Side-chain substitutions in a minibinder against a YhcG N-terminal domain-containing protein

The target, a YhcG N-terminal domain-containing protein from Burkholderiaceae: MTDNLPNGSWGEDYKRWLAELKQRVERARLRAATSVNRELVTLYWQIGREILDRQRRQGWGAGVIDQLATDLKAAFPDMRGFSPRNLKYMRALAQAWPDVEFVQQPAAQLPWFHLCTLLDKVKDQEQRSWYADKTLEHGWSRQVLTMQIETAANREPAAP

The starting 63-residue minibinder: MHDLEDARLNFTFFVPEGERREVLRRIREEAAEEIRRNGGRDPEATLVRVLYKRVEEFVRERQ

The site combined a nonpolar surface (target V36, L40, L43, M79 and P111 to F113) with the charged D78, R80 and R142. The binder engaged it mainly through its N-terminal loop and helix 1, while helix 2 reached target D78 and helix 3 lay against target V36. All structures and changes in binding described here were computed, and none was confirmed by measurement.

1. R37A removed an arginine in binder helix 2 that had no steady target contact. Swapped into the starting design, it was predicted to boost binding. The alanine made no steady contact either, so the interface did not explain the gain. This variant became the working design.

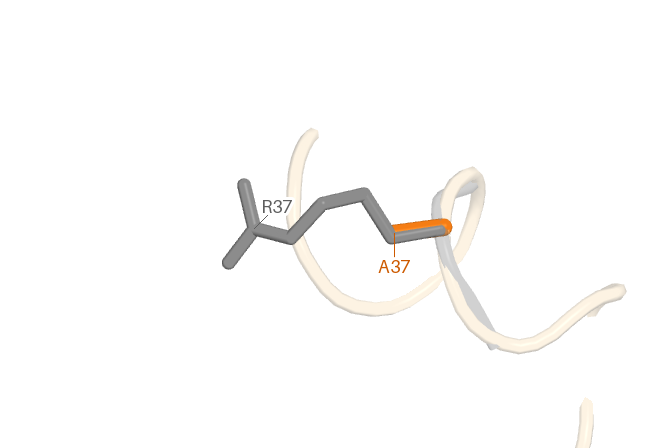
R37A, with the old side chain in gray and the new one in orange; target residues, blue in other close-ups, are too distant to appear. Dashes in these pictures mark polar contacts in a single prediction; a bond that most other predictions lack is treated as absent in the text.

2. F14G, E17Y and R20M came together. Binder F14, in helix 1, had rested on target R29, V36, E39 and L40, while E17 and R20, in helix 2, touched target D78, R20 through a backbone hydrogen bond as well. In silico, the trio was expected to lower affinity sharply. No reliable bound arrangement emerged. Stripping away a packed ring and putting glycine in a helix were plausible causes, though neither was isolated.

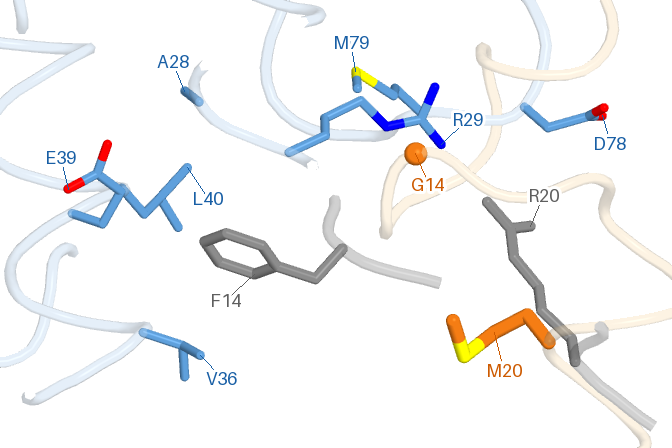
F14G and R20M, shown with target R29, V36, E39, L40 and D78.

3. L9W and F13Q in helix 1 were combined with Q63Y at the C-terminus. L9 had contacted target L40, R80, W112 and F113; F13 had nestled among target V25, A28, R29, L40, L43 and M79; and Q63 had touched target A32. Scoring placed the variant far below the working design in predicted binding. It could not be positioned with confidence. Tryptophan may have been too bulky, or glutamine too polar for its greasy surroundings.

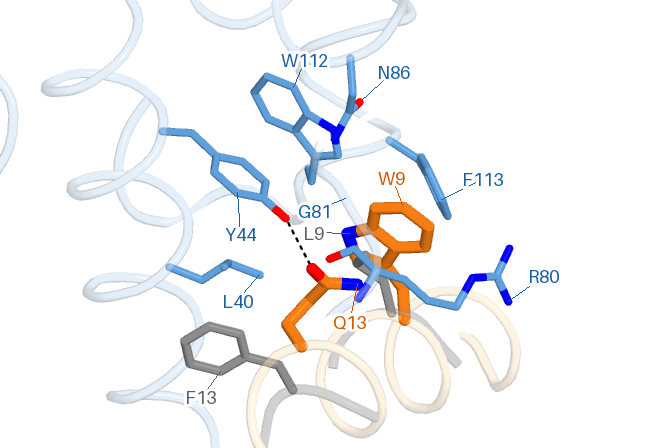
F13Q and L9W, shown with target L40, Y44, R80, W112 and F113.

4. R8L replaced a helix 1 arginine that had no lasting contact with the target. The takeaway was that predicted binding deteriorated. Leucine found no partner either. Binder D6 gained a hydrogen bond to the target W112 backbone and binder F14 lost target L40, so any effect was probably indirect.

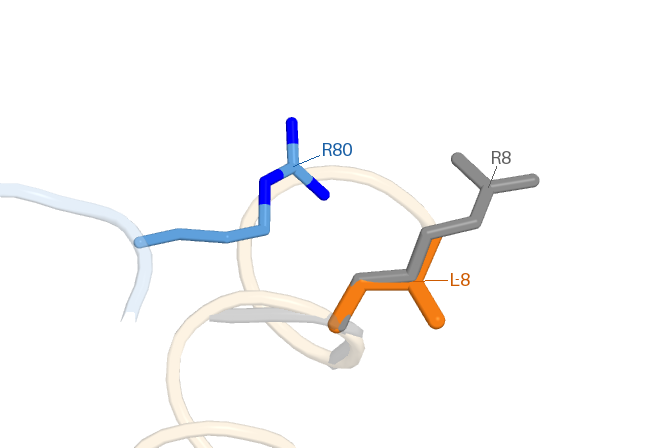
R8L, shown with target R80.

5. F13Y added a hydroxyl to the ring lodged among target V25, A28, R29, L40, L43 and M79. Introduced into the working design, it severely impaired modelled binding. No trustworthy complex was obtained. The likely reason was that this largely nonpolar pocket had neither room nor a hydrogen-bond partner for the hydroxyl.

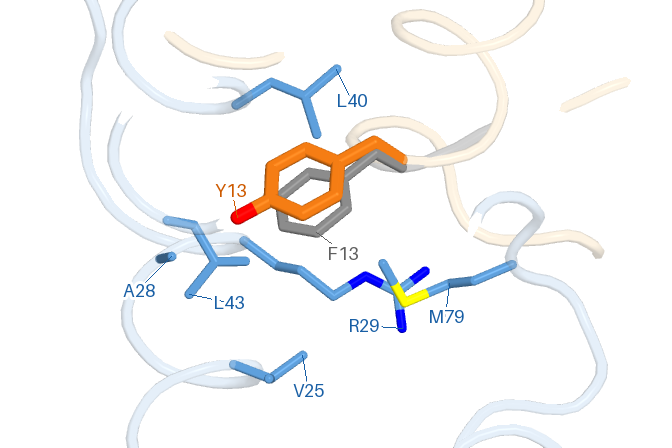
F13Y, shown with target V25, A28, R29, L40, L43 and M79.

6. D6L replaced a helix 1 aspartate lying against target P111. By computation, affinity was expected to fall steeply. The binder's placement became uncertain. In the starting model the aspartate had hydrogen-bonded to the target F113 backbone, which suggested a polar role that leucine could not fill.

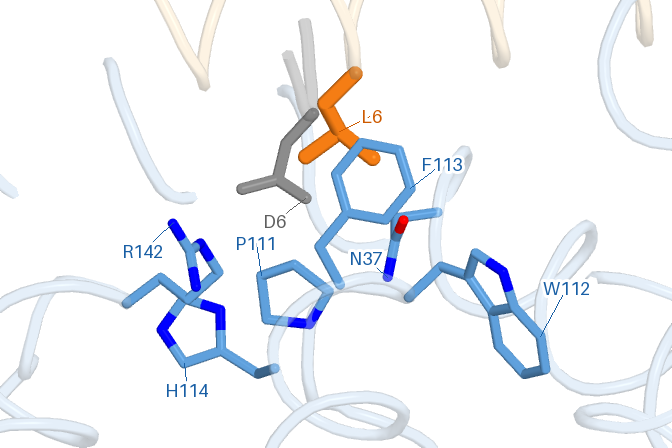
D6L, shown with target P111, W112, F113 and R142.

7. N10V and T12D changed helix 1, where N10 had hydrogen-bonded to target N37 and T12 had leaned on target R80. Scoring put predicted binding about level with the working design, which was retained. V10 met target V36 and D12 formed a salt bridge with R80, while binder F14 lost target E39 and L40. Gains and losses may have cancelled.

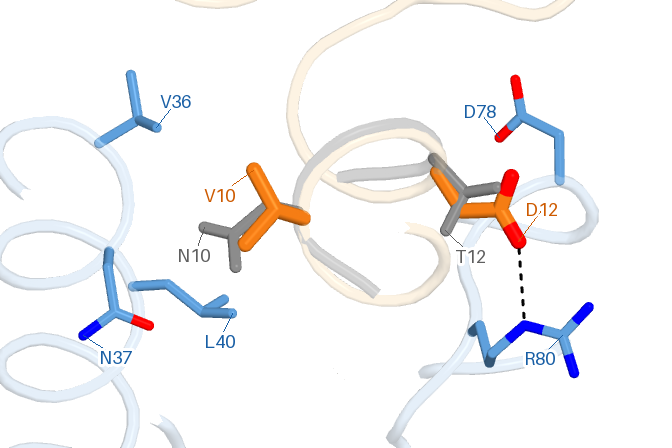
T12D and N10V, shown with target V36, N37 and R80.

8. E56Y replaced a helix 3 glutamate that both touched target V36 and hydrogen-bonded to its backbone. The upshot was weaker predicted binding. Tyrosine kept the packing without the hydrogen bond, a likely part of the cost. Binder N10 also lost its bond to target N37, and binder F13 and F14 stopped packing against target R29.

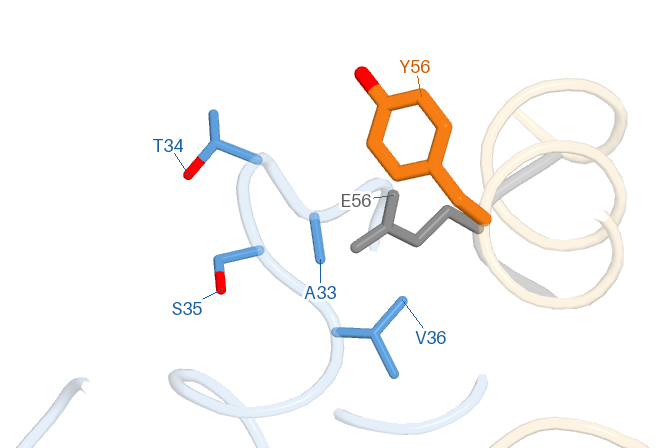
E56Y, shown with target A33, T34, S35 and V36.

9. R8L and T12D were paired in helix 1, where R8 had no steady partner and T12 touched target R80. Swapped into the working design, they impaired predicted binding. D12 again formed a salt bridge with R80, which L8 only grazed. The bridge apparently could not make up for R8L, which had also fared worse alone.

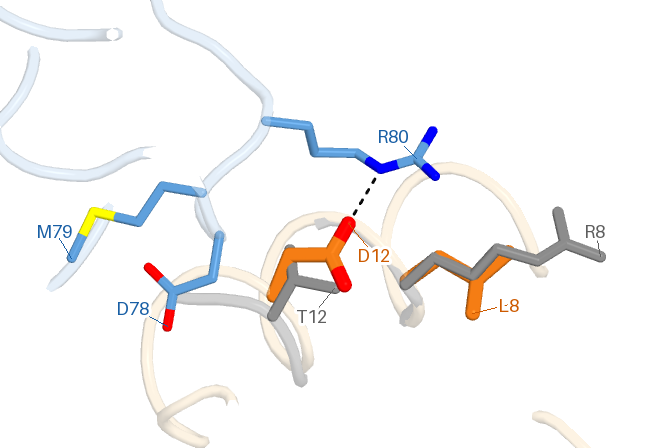
T12D and R8L, shown with target D78, M79 and R80.

10. L9F, E56Y and V59T spanned helices 1 and 3. L9 had sat against target L40, R80, W112 and F113, E56 had bonded to the target V36 backbone, and V59 had brushed target R29 to A32 and V36. In silico, the set was expected to lower affinity. F9 reached target Y44 and G81 but left R80, Y56 lacked the hydrogen bond, and T59 only skimmed V36. Binder F13 lost target A28 and R29, perhaps because the larger ring shifted helix 1, although E56Y alone had already been unfavorable.

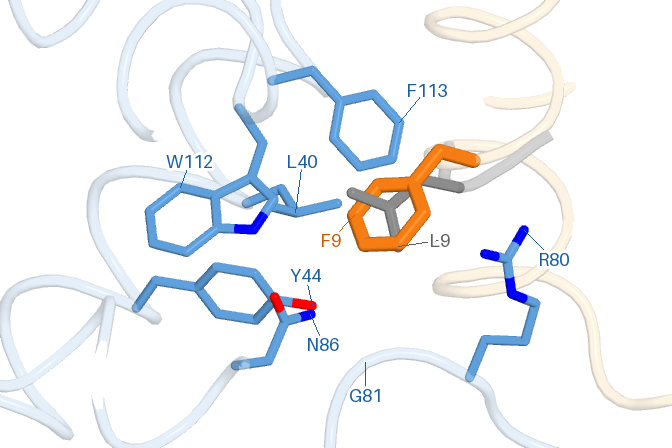
L9F, shown with target L40, Y44, R80, G81, W112 and F113.

11. L51M and E56D both lay in helix 3. L51 had no steady target contact, whereas E56 held the target V36 backbone. Scoring placed the pair far below the working design in predicted binding. M51 stayed off the interface, D56 hardly reached target T34 and V36, and the same contacts with target N37 and R29 vanished as in variant 8. Aspartate was probably too short despite keeping the charge, but L51M could have contributed.

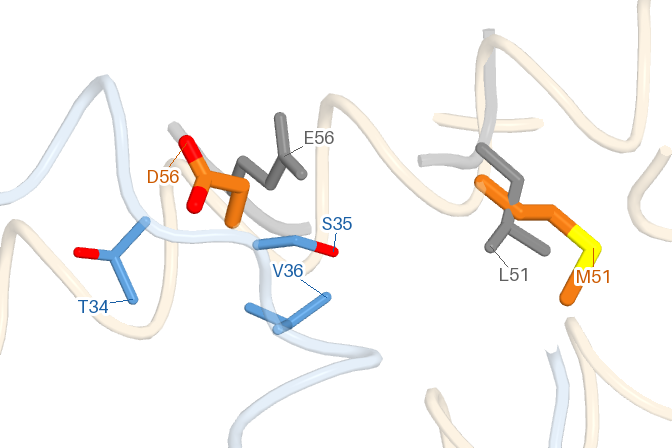
E56D and L51M, shown with target T34, S35 and V36.

12. H2Y, T12D and E17K were made together. H2, in the N-terminal loop, had touched target N37 and P111, T12 had touched target R80, and E17 had sat near the like-charged target D78. The takeaway was that predicted binding improved, and all three entered the working design. Each new residue kept the old partners, while binder D6 gained a bond to the target W112 backbone and binder N10 lost its bond to N37. Relief of repulsion at D78 was a plausible reason, but no substitution could be credited alone.

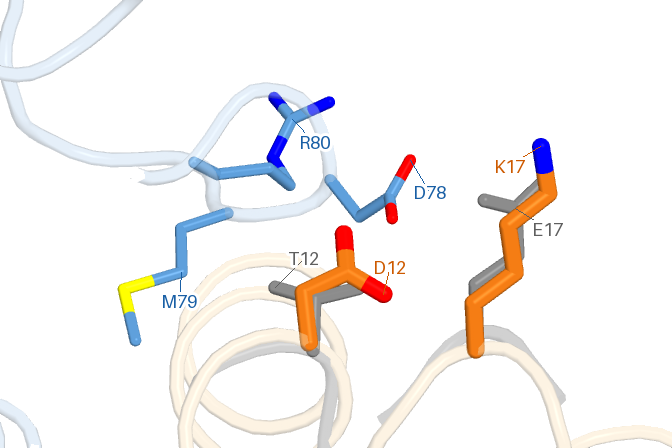
T12D and E17K, shown with target D78, M79 and R80.

13. N10V was combined with E34R. Binder N10 now only brushed target V36, N37 and L40, and E34 in helix 2 had no steady target contact. Placed in the working design, the pair boosted predicted binding and was carried forward. V10 packed against V36, and R34 remained off the interface. Binder E56 regained its bond to the V36 backbone, while binder D6 lost contacts with target P111 to F113. Unlike in variant 7, valine displaced no hydrogen bond at position 10, which may have helped, though E34R could also have mattered.

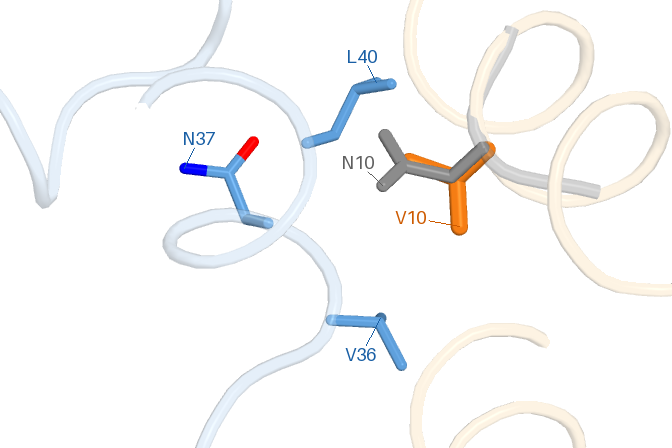
N10V, shown with target V36, N37 and L40.

14. D3F replaced the loop aspartate that formed a salt bridge with target R142. In silico, affinity was expected to drop greatly. Phenylalanine found no steady partner, and binder M1 slipped off target L136 and G139. Binder D6 recovered some contacts, but losing the charge pair probably loosened the N-terminus.

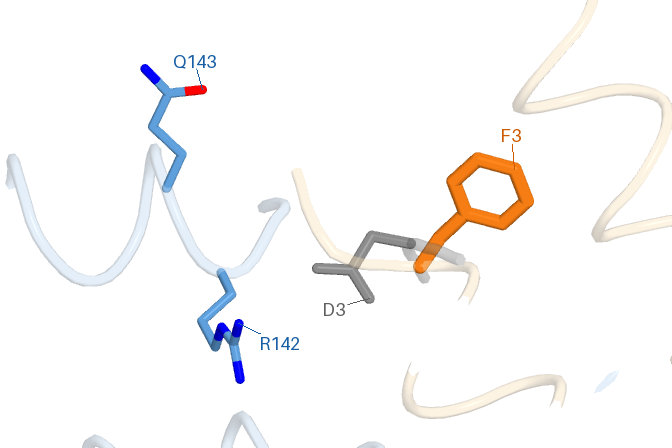
D3F, shown with target R142 and Q143.

15. M1L and Y2E altered the same loop, where M1 had lain on target P111, L136 and G139, and Y2 on target N37 and P111. Scoring left predicted binding far below that of the working design. Neither new residue held on to the target, although binder D6 gained contacts with target P111 to F113. The loop's packing therefore seemed important, but the two substitutions were not separated.

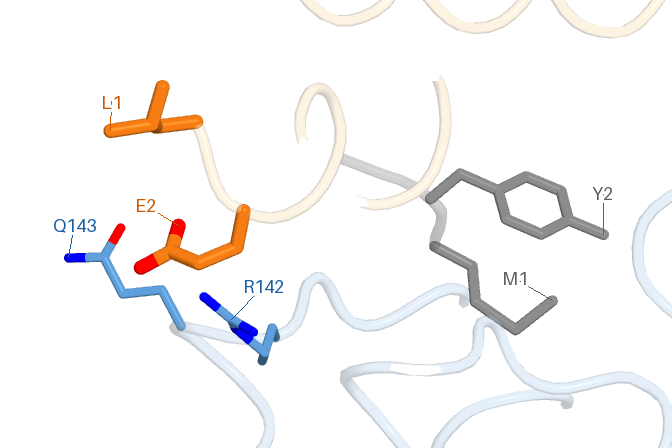
M1L and Y2E, with the old binder overlaid on the new pose and target R142 and Q143 drawn.

16. D3E, L9I and Q63N each kept the side chain's chemical class. D3 had paired with target R142, L9 had contacted target L40, R80, W112 and F113, and Q63 had touched target A32 and bonded to the target L30 backbone. The upshot was a large loss of predicted binding. E3 traded the salt bridge for a bond to the R142 backbone and contact with target S141, I9 lost L40 and W112, and N63 disengaged. Length and branching evidently mattered, although the blame could not be apportioned.

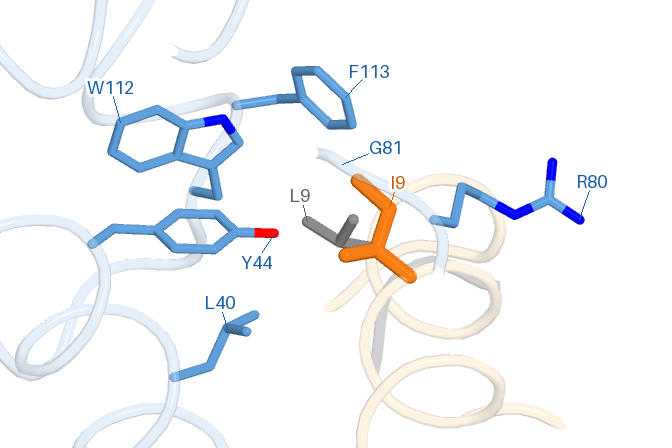
L9I, shown with target L40, R80, W112 and F113.

The best design was variant 13, carrying H2Y, N10V, T12D, E17K, E34R and R37A. It was predicted to bind far better than the start, with a confidently modelled interface.

Its sequence: MYDLEDARLVFDFFVPKGERREVLRRIREEAAERIRANGGRDPEATLVRVLYKRVEEFVRERQ

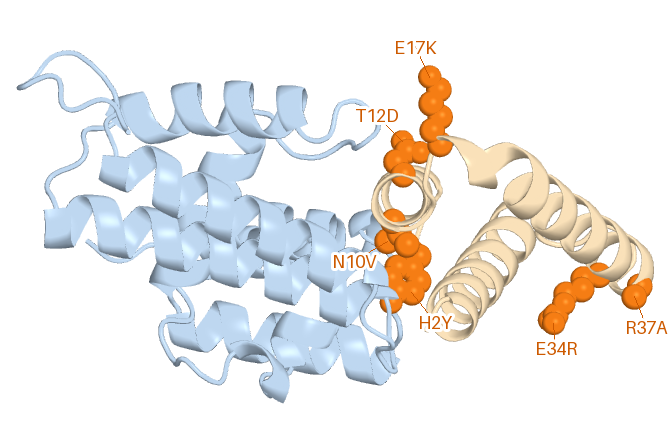
The final complex, with the target in pale blue, the binder in pale orange and side chains that differ from the start as orange spheres.

The predictions favored a nonpolar face on binder helix 1: phenylalanine at 13 in the pocket around target L43 and M79, leucine at 9 against target L40, W112 and F113, and F14 and V10 on target V36. Around that face they favored complementary charges, with binder D3, E5 and D6 at target R142, D12 at target R80, and K17 and R20 near target D78. Binder M1 and Y2 covered target P111, while glutamate at 56 had the reach to hydrogen-bond to the target V36 backbone.

The clearest things to avoid, each tested alone, were a hydroxyl on binder F13, hydrophobic replacements for D3, D6 or R8, and tyrosine at 56. Variants that reshaped L9, removed the F14 ring, shortened E56 or Q63, or put leucine and glutamate at the N-terminus were also predicted to bind less well, although those substitutions were seen only in combination.